Student: The target is the bacterial ferric uptake regulation protein: MPNSTDLRRAGLKATSPRVKILEILAAGTEHGRHLSAEDVYRQLLTSELDIGISTVYRVLNQLVDAGVLLRHTFEAGHAVYEVNEGAHHDHLICMSCGRVEEFHDDAIEARQERVANERGFVLRDHALALYGVCPACQPPAGTSH

The starting minibinder is: SRAREAFSRQDRLDWLAELAARIRDKARRAARSGDGRERRALLREVRSLTRLYPELYRIFFLD

Predicted structure:
Amino acid sequence: MPNSTDLRRAGLKATSPRVKILEILAAGTEHGRHLSAEDVYRQLLTSELDIGISTVYRVLNQLVDAGVLLRHTFEAGHAVYEVNEGAHHDHLICMSCGRVEEFHDDAIEARQERVANERGFVLRDHALALYGVCPACQPPAGTSH
Amino acid sequence: SRAREAFSRQDRLDWLAELAARIRDKARRAARSGDGRERRALLREVRSLTRLYPELYRIFFLD
């Protein structure tokens, strides 16, 4: 029954403006991860959500007030938004169970900075996620190769 | 944190559940895709959303 399945998905969480807006900001554009409200709205037009620009502004500002997003205001009142990633920790993510572990490694940090400097960048930030299988999801030692 | 004041616990759990569902859906579509360009695009989205998940969790439950 495609109608009942479609209705249930649409009614349950097929369209959460806040999640879709976060998705857009996390993915960014070809021009970067700082997006204006119009940039976000333009990407929403390619989705199945029917959201007006005034709703986009309201959601963006609500998320800024909650600390989920950062807003940067420039000359002439133009604003761009990005995800507030806080103090940056690197992550290990288990592809089997979804467990997330935070880590920090000074040697990795130093190497990332060297890579950026060798290419003429001033490194401002980074995000590192390592994907694997946590110990709980691995077979016991000696049961396979 | 301001997110914990602005959103109920159930609302924050629902956000994470929806994000996880979107990640899973895109990964399944990438696995089924016979178009390399489409597959690469879906996997890039999976990577981006998977990076967002622990940050949203931290903002919602740890800060």

Tutor: Every structure and binding outcome here comes from prediction, and nothing has been measured.

Student: Is R22->K + R51->Q + P54->N + F60->G in the binder harmful or helpful to the complex?

Tutor: Harmful, by prediction. Neither this variant nor the start settles into a reliable position on the target, so contacts cannot explain the difference. The start remains the working design.

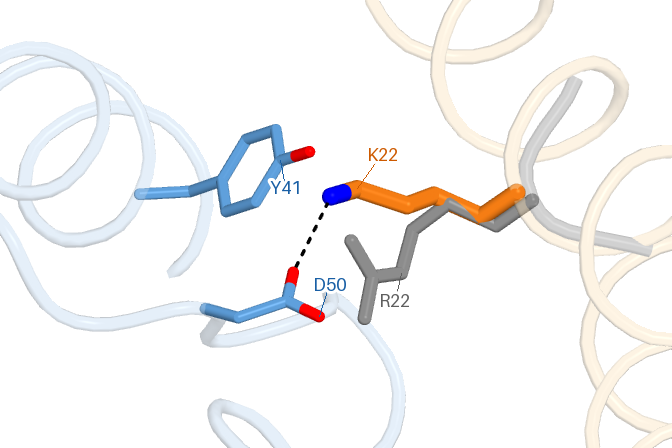
Binder substitution R22->K near target Y41 and D50, with the old side chain gray, the new one orange and target residues blue. Dashes in these pictures mark polar contacts in a single prediction; the text follows the consensus of the predictions, so the two can differ.

Student: True or false: the E55->A variant binds less tightly than the working design.

Tutor: False; it is predicted to bind far more tightly. The binder now docks convincingly, with A55 in its second helix against target E85. A glutamate there would probably be repelled, whereas a small, neutral alanine can sit close. This becomes the working design.

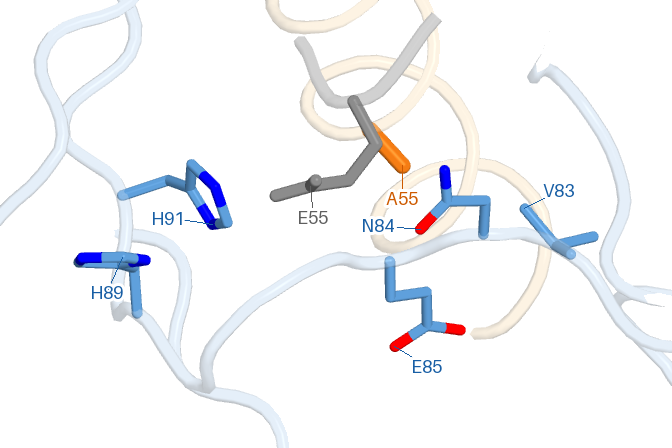
E55->A beside target V83, E85, H89 and H91.

Student: True or false: R22->T would cost the binder some binding.

Tutor: True, and the predicted loss is large. R22, in the binder's first helix, hydrogen-bonds to target T15 and forms a salt bridge with target E23. Threonine, short and uncharged, only grazes that glutamate. Binder R51 also loses contacts, so the effect seems to spread.

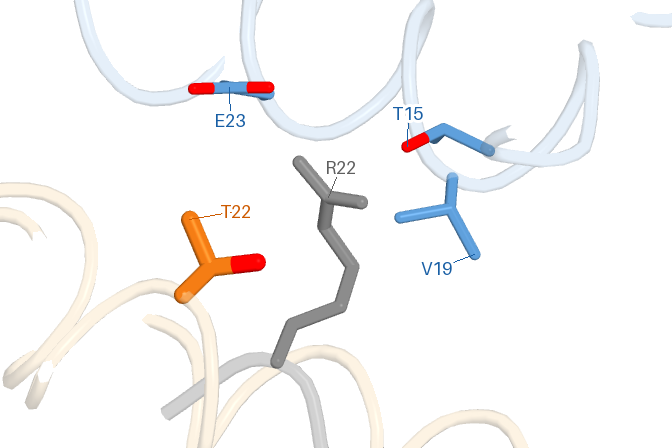
R22->T with target T15, V19 and E23.

Student: Can I order R51->Y + Y57->R + R58->K + L62->N without worrying about losing binding?

Tutor: No, predicted binding drops sharply, and the docking becomes uncertain. In the working design, binder R51 and R58 form salt bridges with target E85 and E102 respectively. Binder Y57 rests on target V100, which binder L62 just brushes. Disturbing this mix of charge pairing and hydrophobic packing probably matters, but no single substitution can be blamed.

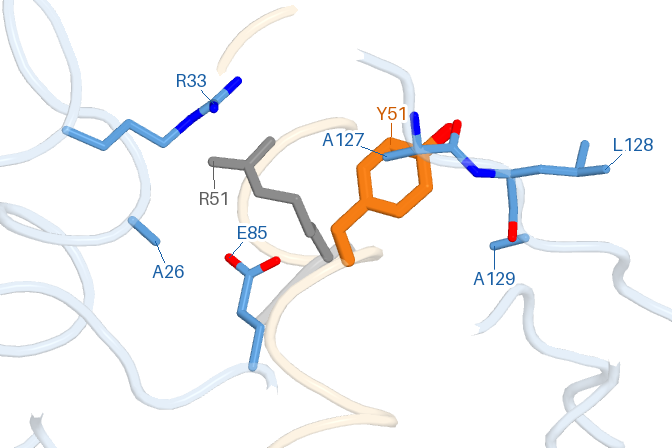
R51->Y overlaid on the earlier pose, near target A26, R33 and E85.

Student: If A6->S + L49->D + Y57->M + F60->Y were made, would it lose grip?

Tutor: Yes, its modelled grip loosens greatly, leaving no dependable placement. Beforehand, binder A6 and F60 lightly touch target A66 and V68, while binder L49 and Y57 lie against target E23 and V100. Aspartate beside a glutamate is a plausible source of repulsion, though the other substitutions may contribute.

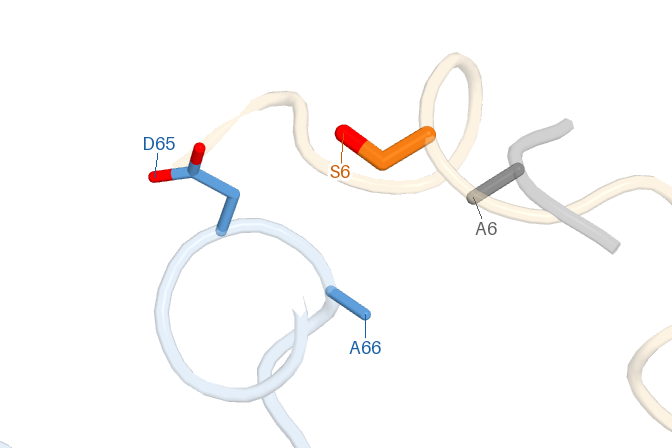
A6->S near target D65 and A66.

Student: In the model, does R2->F tighten or loosen the complex?

Tutor: It loosens the modelled complex considerably. In the binder's opening loop, R2 hydrogen-bonds to the backbone of target D65 and leans on target A66. Phenylalanine keeps the packing, but its ring cannot donate that bond. Binder R51 also loses contacts, and new packing by binder P54 and I59 apparently fails to compensate.

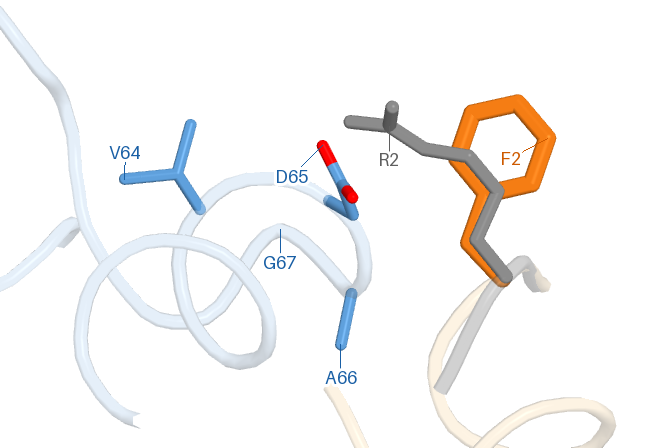
R2->F beside target D65, A66 and G67.

Student: Is R51->H harmful or helpful?

Tutor: Harmful, the prediction says. From the binder's second helix, R51 hydrogen-bonds to the backbone of target A26 and pairs with target E85, despite lying against the positive target R33. Histidine keeps no consistent contact, probably because it is shorter and mostly uncharged.

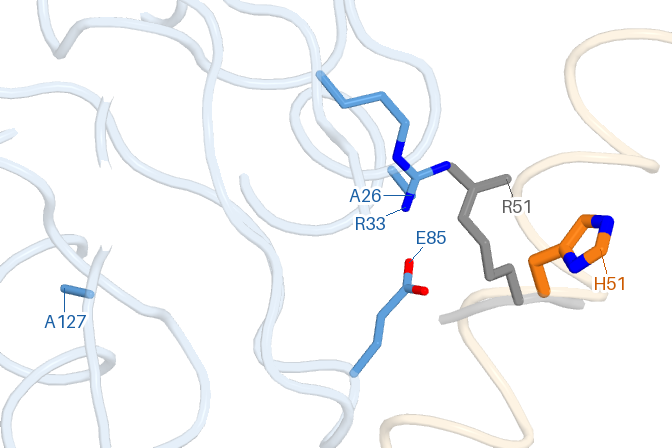
R51->H with target A26, R33 and E85.

Student: True or false: D25->E + L49->P + R58->E + F60->R binds less tightly than the working design.

Tutor: True; predicted binding is far weaker, with no trustworthy docking. Binder D25 has no regular partner, but the other positions do. Proline may distort the helix beside target E23, glutamate reverses the charge that pairs with target E102, and arginine brings charge toward hydrophobic target V68. Their effects cannot be separated.

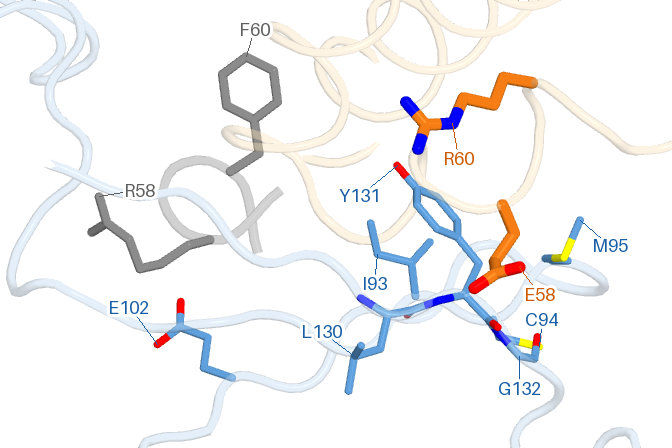
R58->E + F60->R overlaid on the earlier pose, with target I93, M95, E102 and Y131.

Student: True or false: L49->K would cost some binding.

Tutor: True, computed binding falls. Lysine keeps leucine's packing against target E23 and even adds a salt bridge, while binder L19 and L52 gain contact there too. However, binder S48 comes away from target A26. That shift, or the cost of partly burying a charge, may outweigh the new pairing.

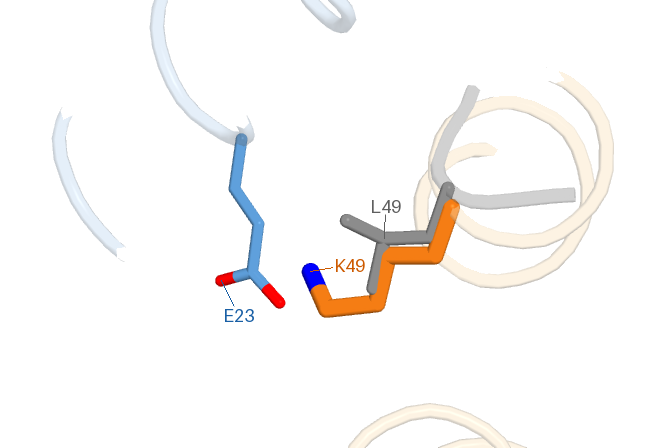
L49->K beside target E23.

Student: Can I order L19->V without worrying about losing binding?

Tutor: Yes, binding is expected to improve. L19 in the binder's first helix has no persistent contact, whereas valine lightly meets the target's own V19. Binder E18 also gains packing against target S16, so the smaller side chain may let the helix seat better. The working design now carries E55->A + L19->V.

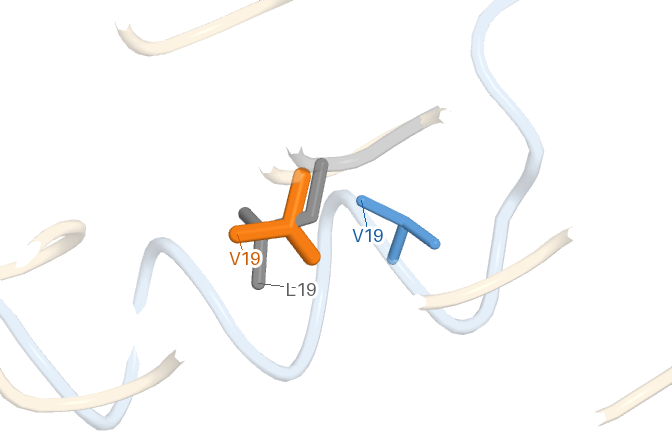
Binder L19->V next to target V19.

Student: If the F7->L variant were made, would it lose grip?

Tutor: Yes, its predicted grip loosens. This binder loop position switches from target A66 to target L12. Although binder W15 gains contact with target V19, binder E18 and R51 lose packing against target S16 and E85. The altered loop may unsettle the rest of the interface.

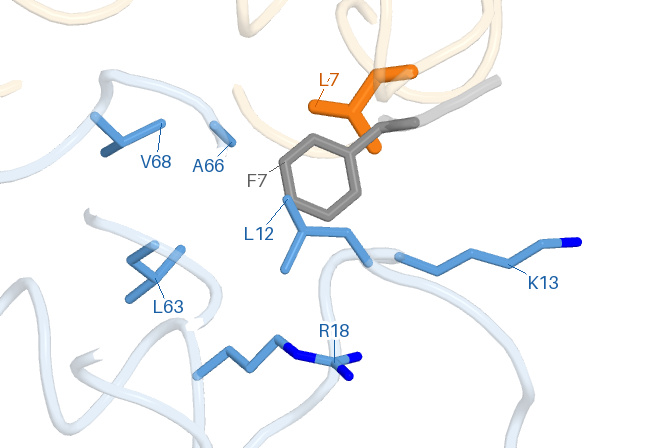
F7->L among target L12, L63, A66 and V68.

Student: Does A6->V + W15->M + R22->Y + E38->R tighten or loosen the modelled complex?

Tutor: It loosens it greatly, and the model finds no convincing arrangement. In the working design, binder W15 nestles against target R18, L22 and L63, binder A6 skims target A66, and binder E38 has no lasting contact. Tyrosine cannot keep binder R22's salt bridge to target E23, a reasonable suspect given R22->T, though it is not isolated here.

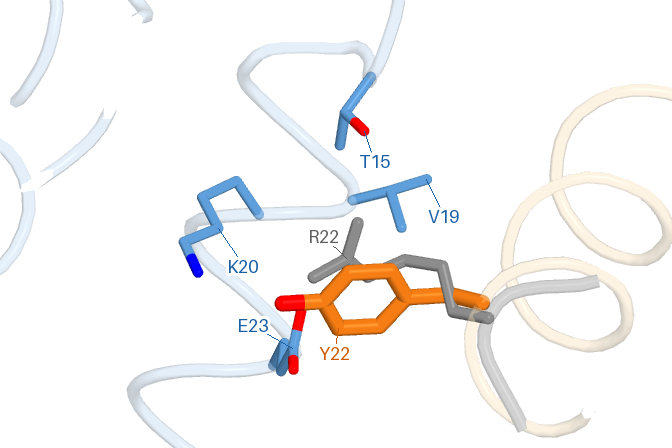
R22->Y overlaid on the earlier pose, with target T15, K20 and E23.

Student: Is A3->K + R22->K + L49->F + R51->L harmful or helpful?

Tutor: Very harmful in the prediction, which no longer places the binder reliably. Leucine cannot reproduce binder R51's salt bridge to target E85, and lysine keeps binder R22's charge but not its hydrogen-bonding geometry. Binder A3's backbone bond to target A66 and binder L49's fit against target E23 may suffer too.

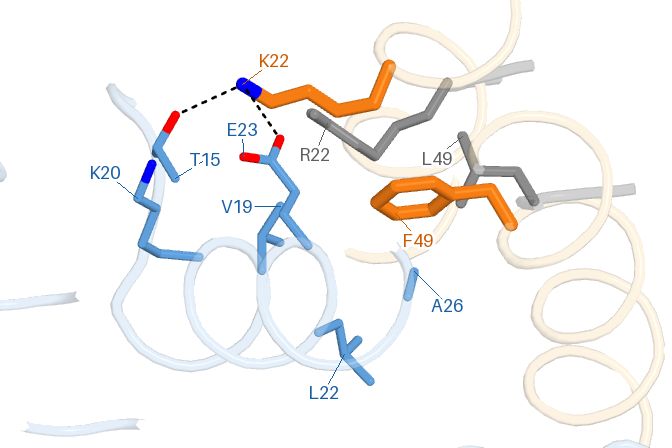
R22->K + L49->F near target T15, V19, E23 and A26.

Student: True or false: R2->T binds less tightly than the working design.

Tutor: True, as computed. Binder R2 lies against target A66, which threonine scarcely reaches, and binder E18 loses its packing with target S16. Taken with R2->F, this suggests the position benefits from both length and a polar tip.

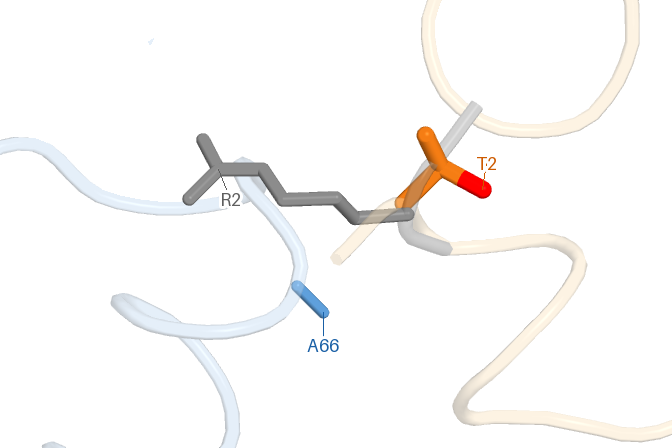
R2->T beside target A66.

Student: True or false: A6->V + F7->I + W15->M + E18->L would cost some binding.

Tutor: False; it gains predicted binding. In the binder's loop, V6 packs against target Q62, D65 and A66, where alanine made only a glancing contact, and binder I7 stays on target A66. Binder M15 keeps tryptophan's contact with target R18 but trades target L22 and L63 for T15 and V19. Binder L18 gives up hydrogen bonds to target S16 while staying on target V19.

Elsewhere, binder D11 gains a salt bridge with target R18, and binder R51 loses some contacts. Better hydrophobic fit may explain the net gain, but the credit belongs to the group, which joins the working design.

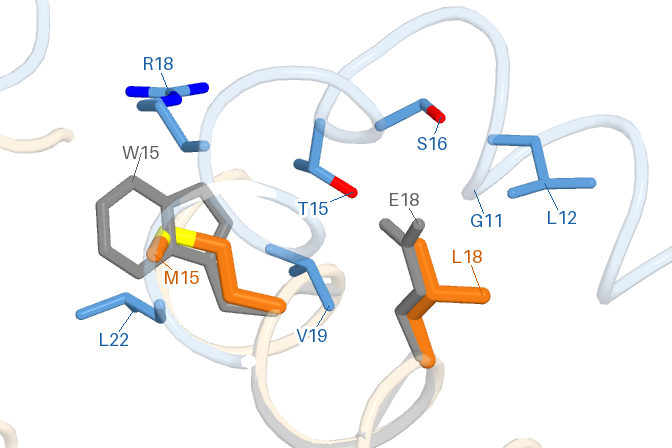
W15->M + E18->L with target T15, S16, R18 and V19.

Student: Can I order S1->H + D11->A + R51->V + L56->Y without worrying about losing binding?

Tutor: No, expected binding falls steeply, and no clear docking emerges. Binder S1 has no stable contact to lose, but replacing binder D11 and R51 removes salt bridges to target R18 and E85. Tyrosine may also crowd the spot where binder L56 meets target L22 and V68.

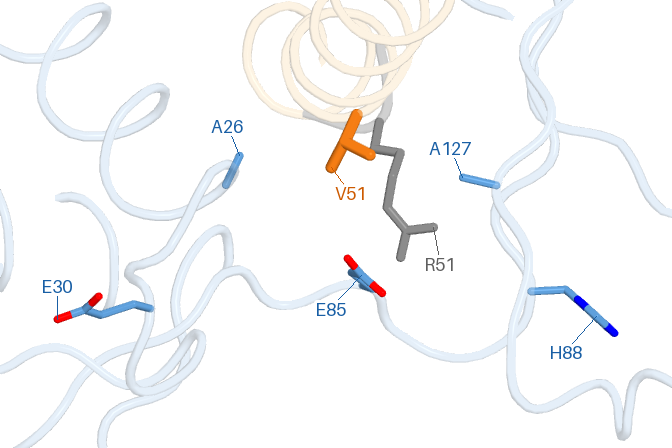
R51->V near target A26, E30 and E85.

Student: If L49->F alone were made, would the binder lose grip?

Tutor: Yes, its predicted grip loosens a great deal. Phenylalanine touches target E23 as leucine does, but binder V6, D11 and S48 lose packing against target D65, R18 and A26 respectively. The bulkier ring may nudge the binder out of place.

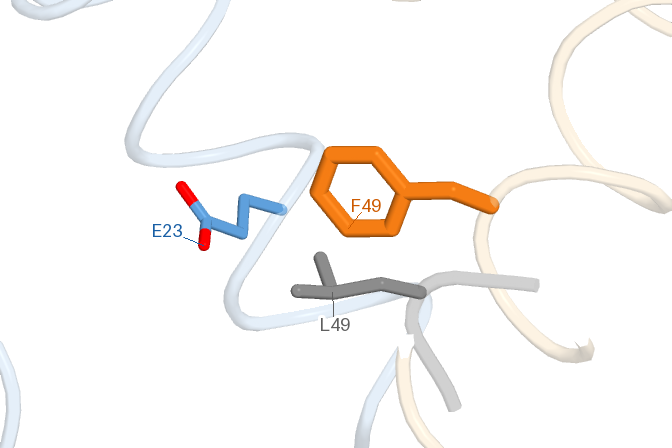
L49->F beside target E23.

Student: Which design comes out best overall?

Tutor: The one carrying A6->V + F7->I + W15->M + E18->L + L19->V + E55->A, which has a confidently modelled interface and is predicted to bind far better than the start: SRAREVISRQDRLDMLALVAARIRDKARRAARSGDGRERRALLREVRSLTRLYPALYRIFFLD

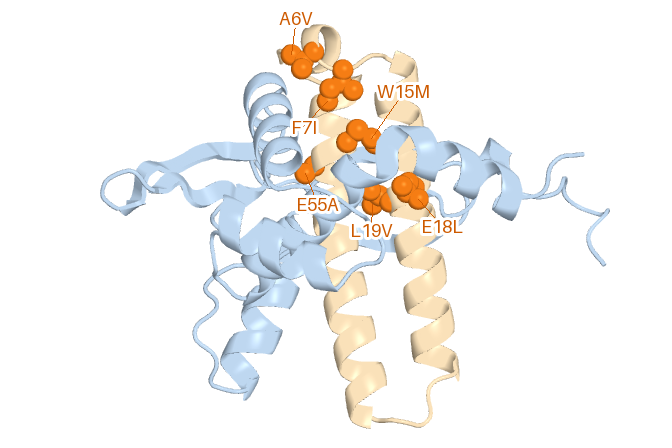
The whole final complex, with the target pale blue, the binder pale orange and side chains that differ from the start as orange spheres.

Student: So what does this target want from a binder?

Tutor: The predictions favor hydrophobic packing supported by complementary charges. Binder V6 and I7 cover target A66, while binder M15, L18 and V19 gather around target V19, all with moderately sized nonpolar side chains. Binder L52 and L56 meet target L22, binder I59 and F60 meet target V68, and binder Y53 and Y57 meet target V100.

For charge, they favor arginine at binder positions 22 and 51, facing target E23 and E85, and at position 2, by the backbone of target D65. Single substitutions support each of these. The salt bridges from binder D11 and R58 to target R18 and E102 also look useful, though those residues change only in groups.

Near target E85, the predictions favor a small, neutral alanine over glutamate at binder position 55. At binder position 49, they prefer leucine to either lysine or phenylalanine. They argue against placing acids beside the target's glutamates, shortening the interface arginines, or assuming that an extra salt bridge makes up for disturbed packing.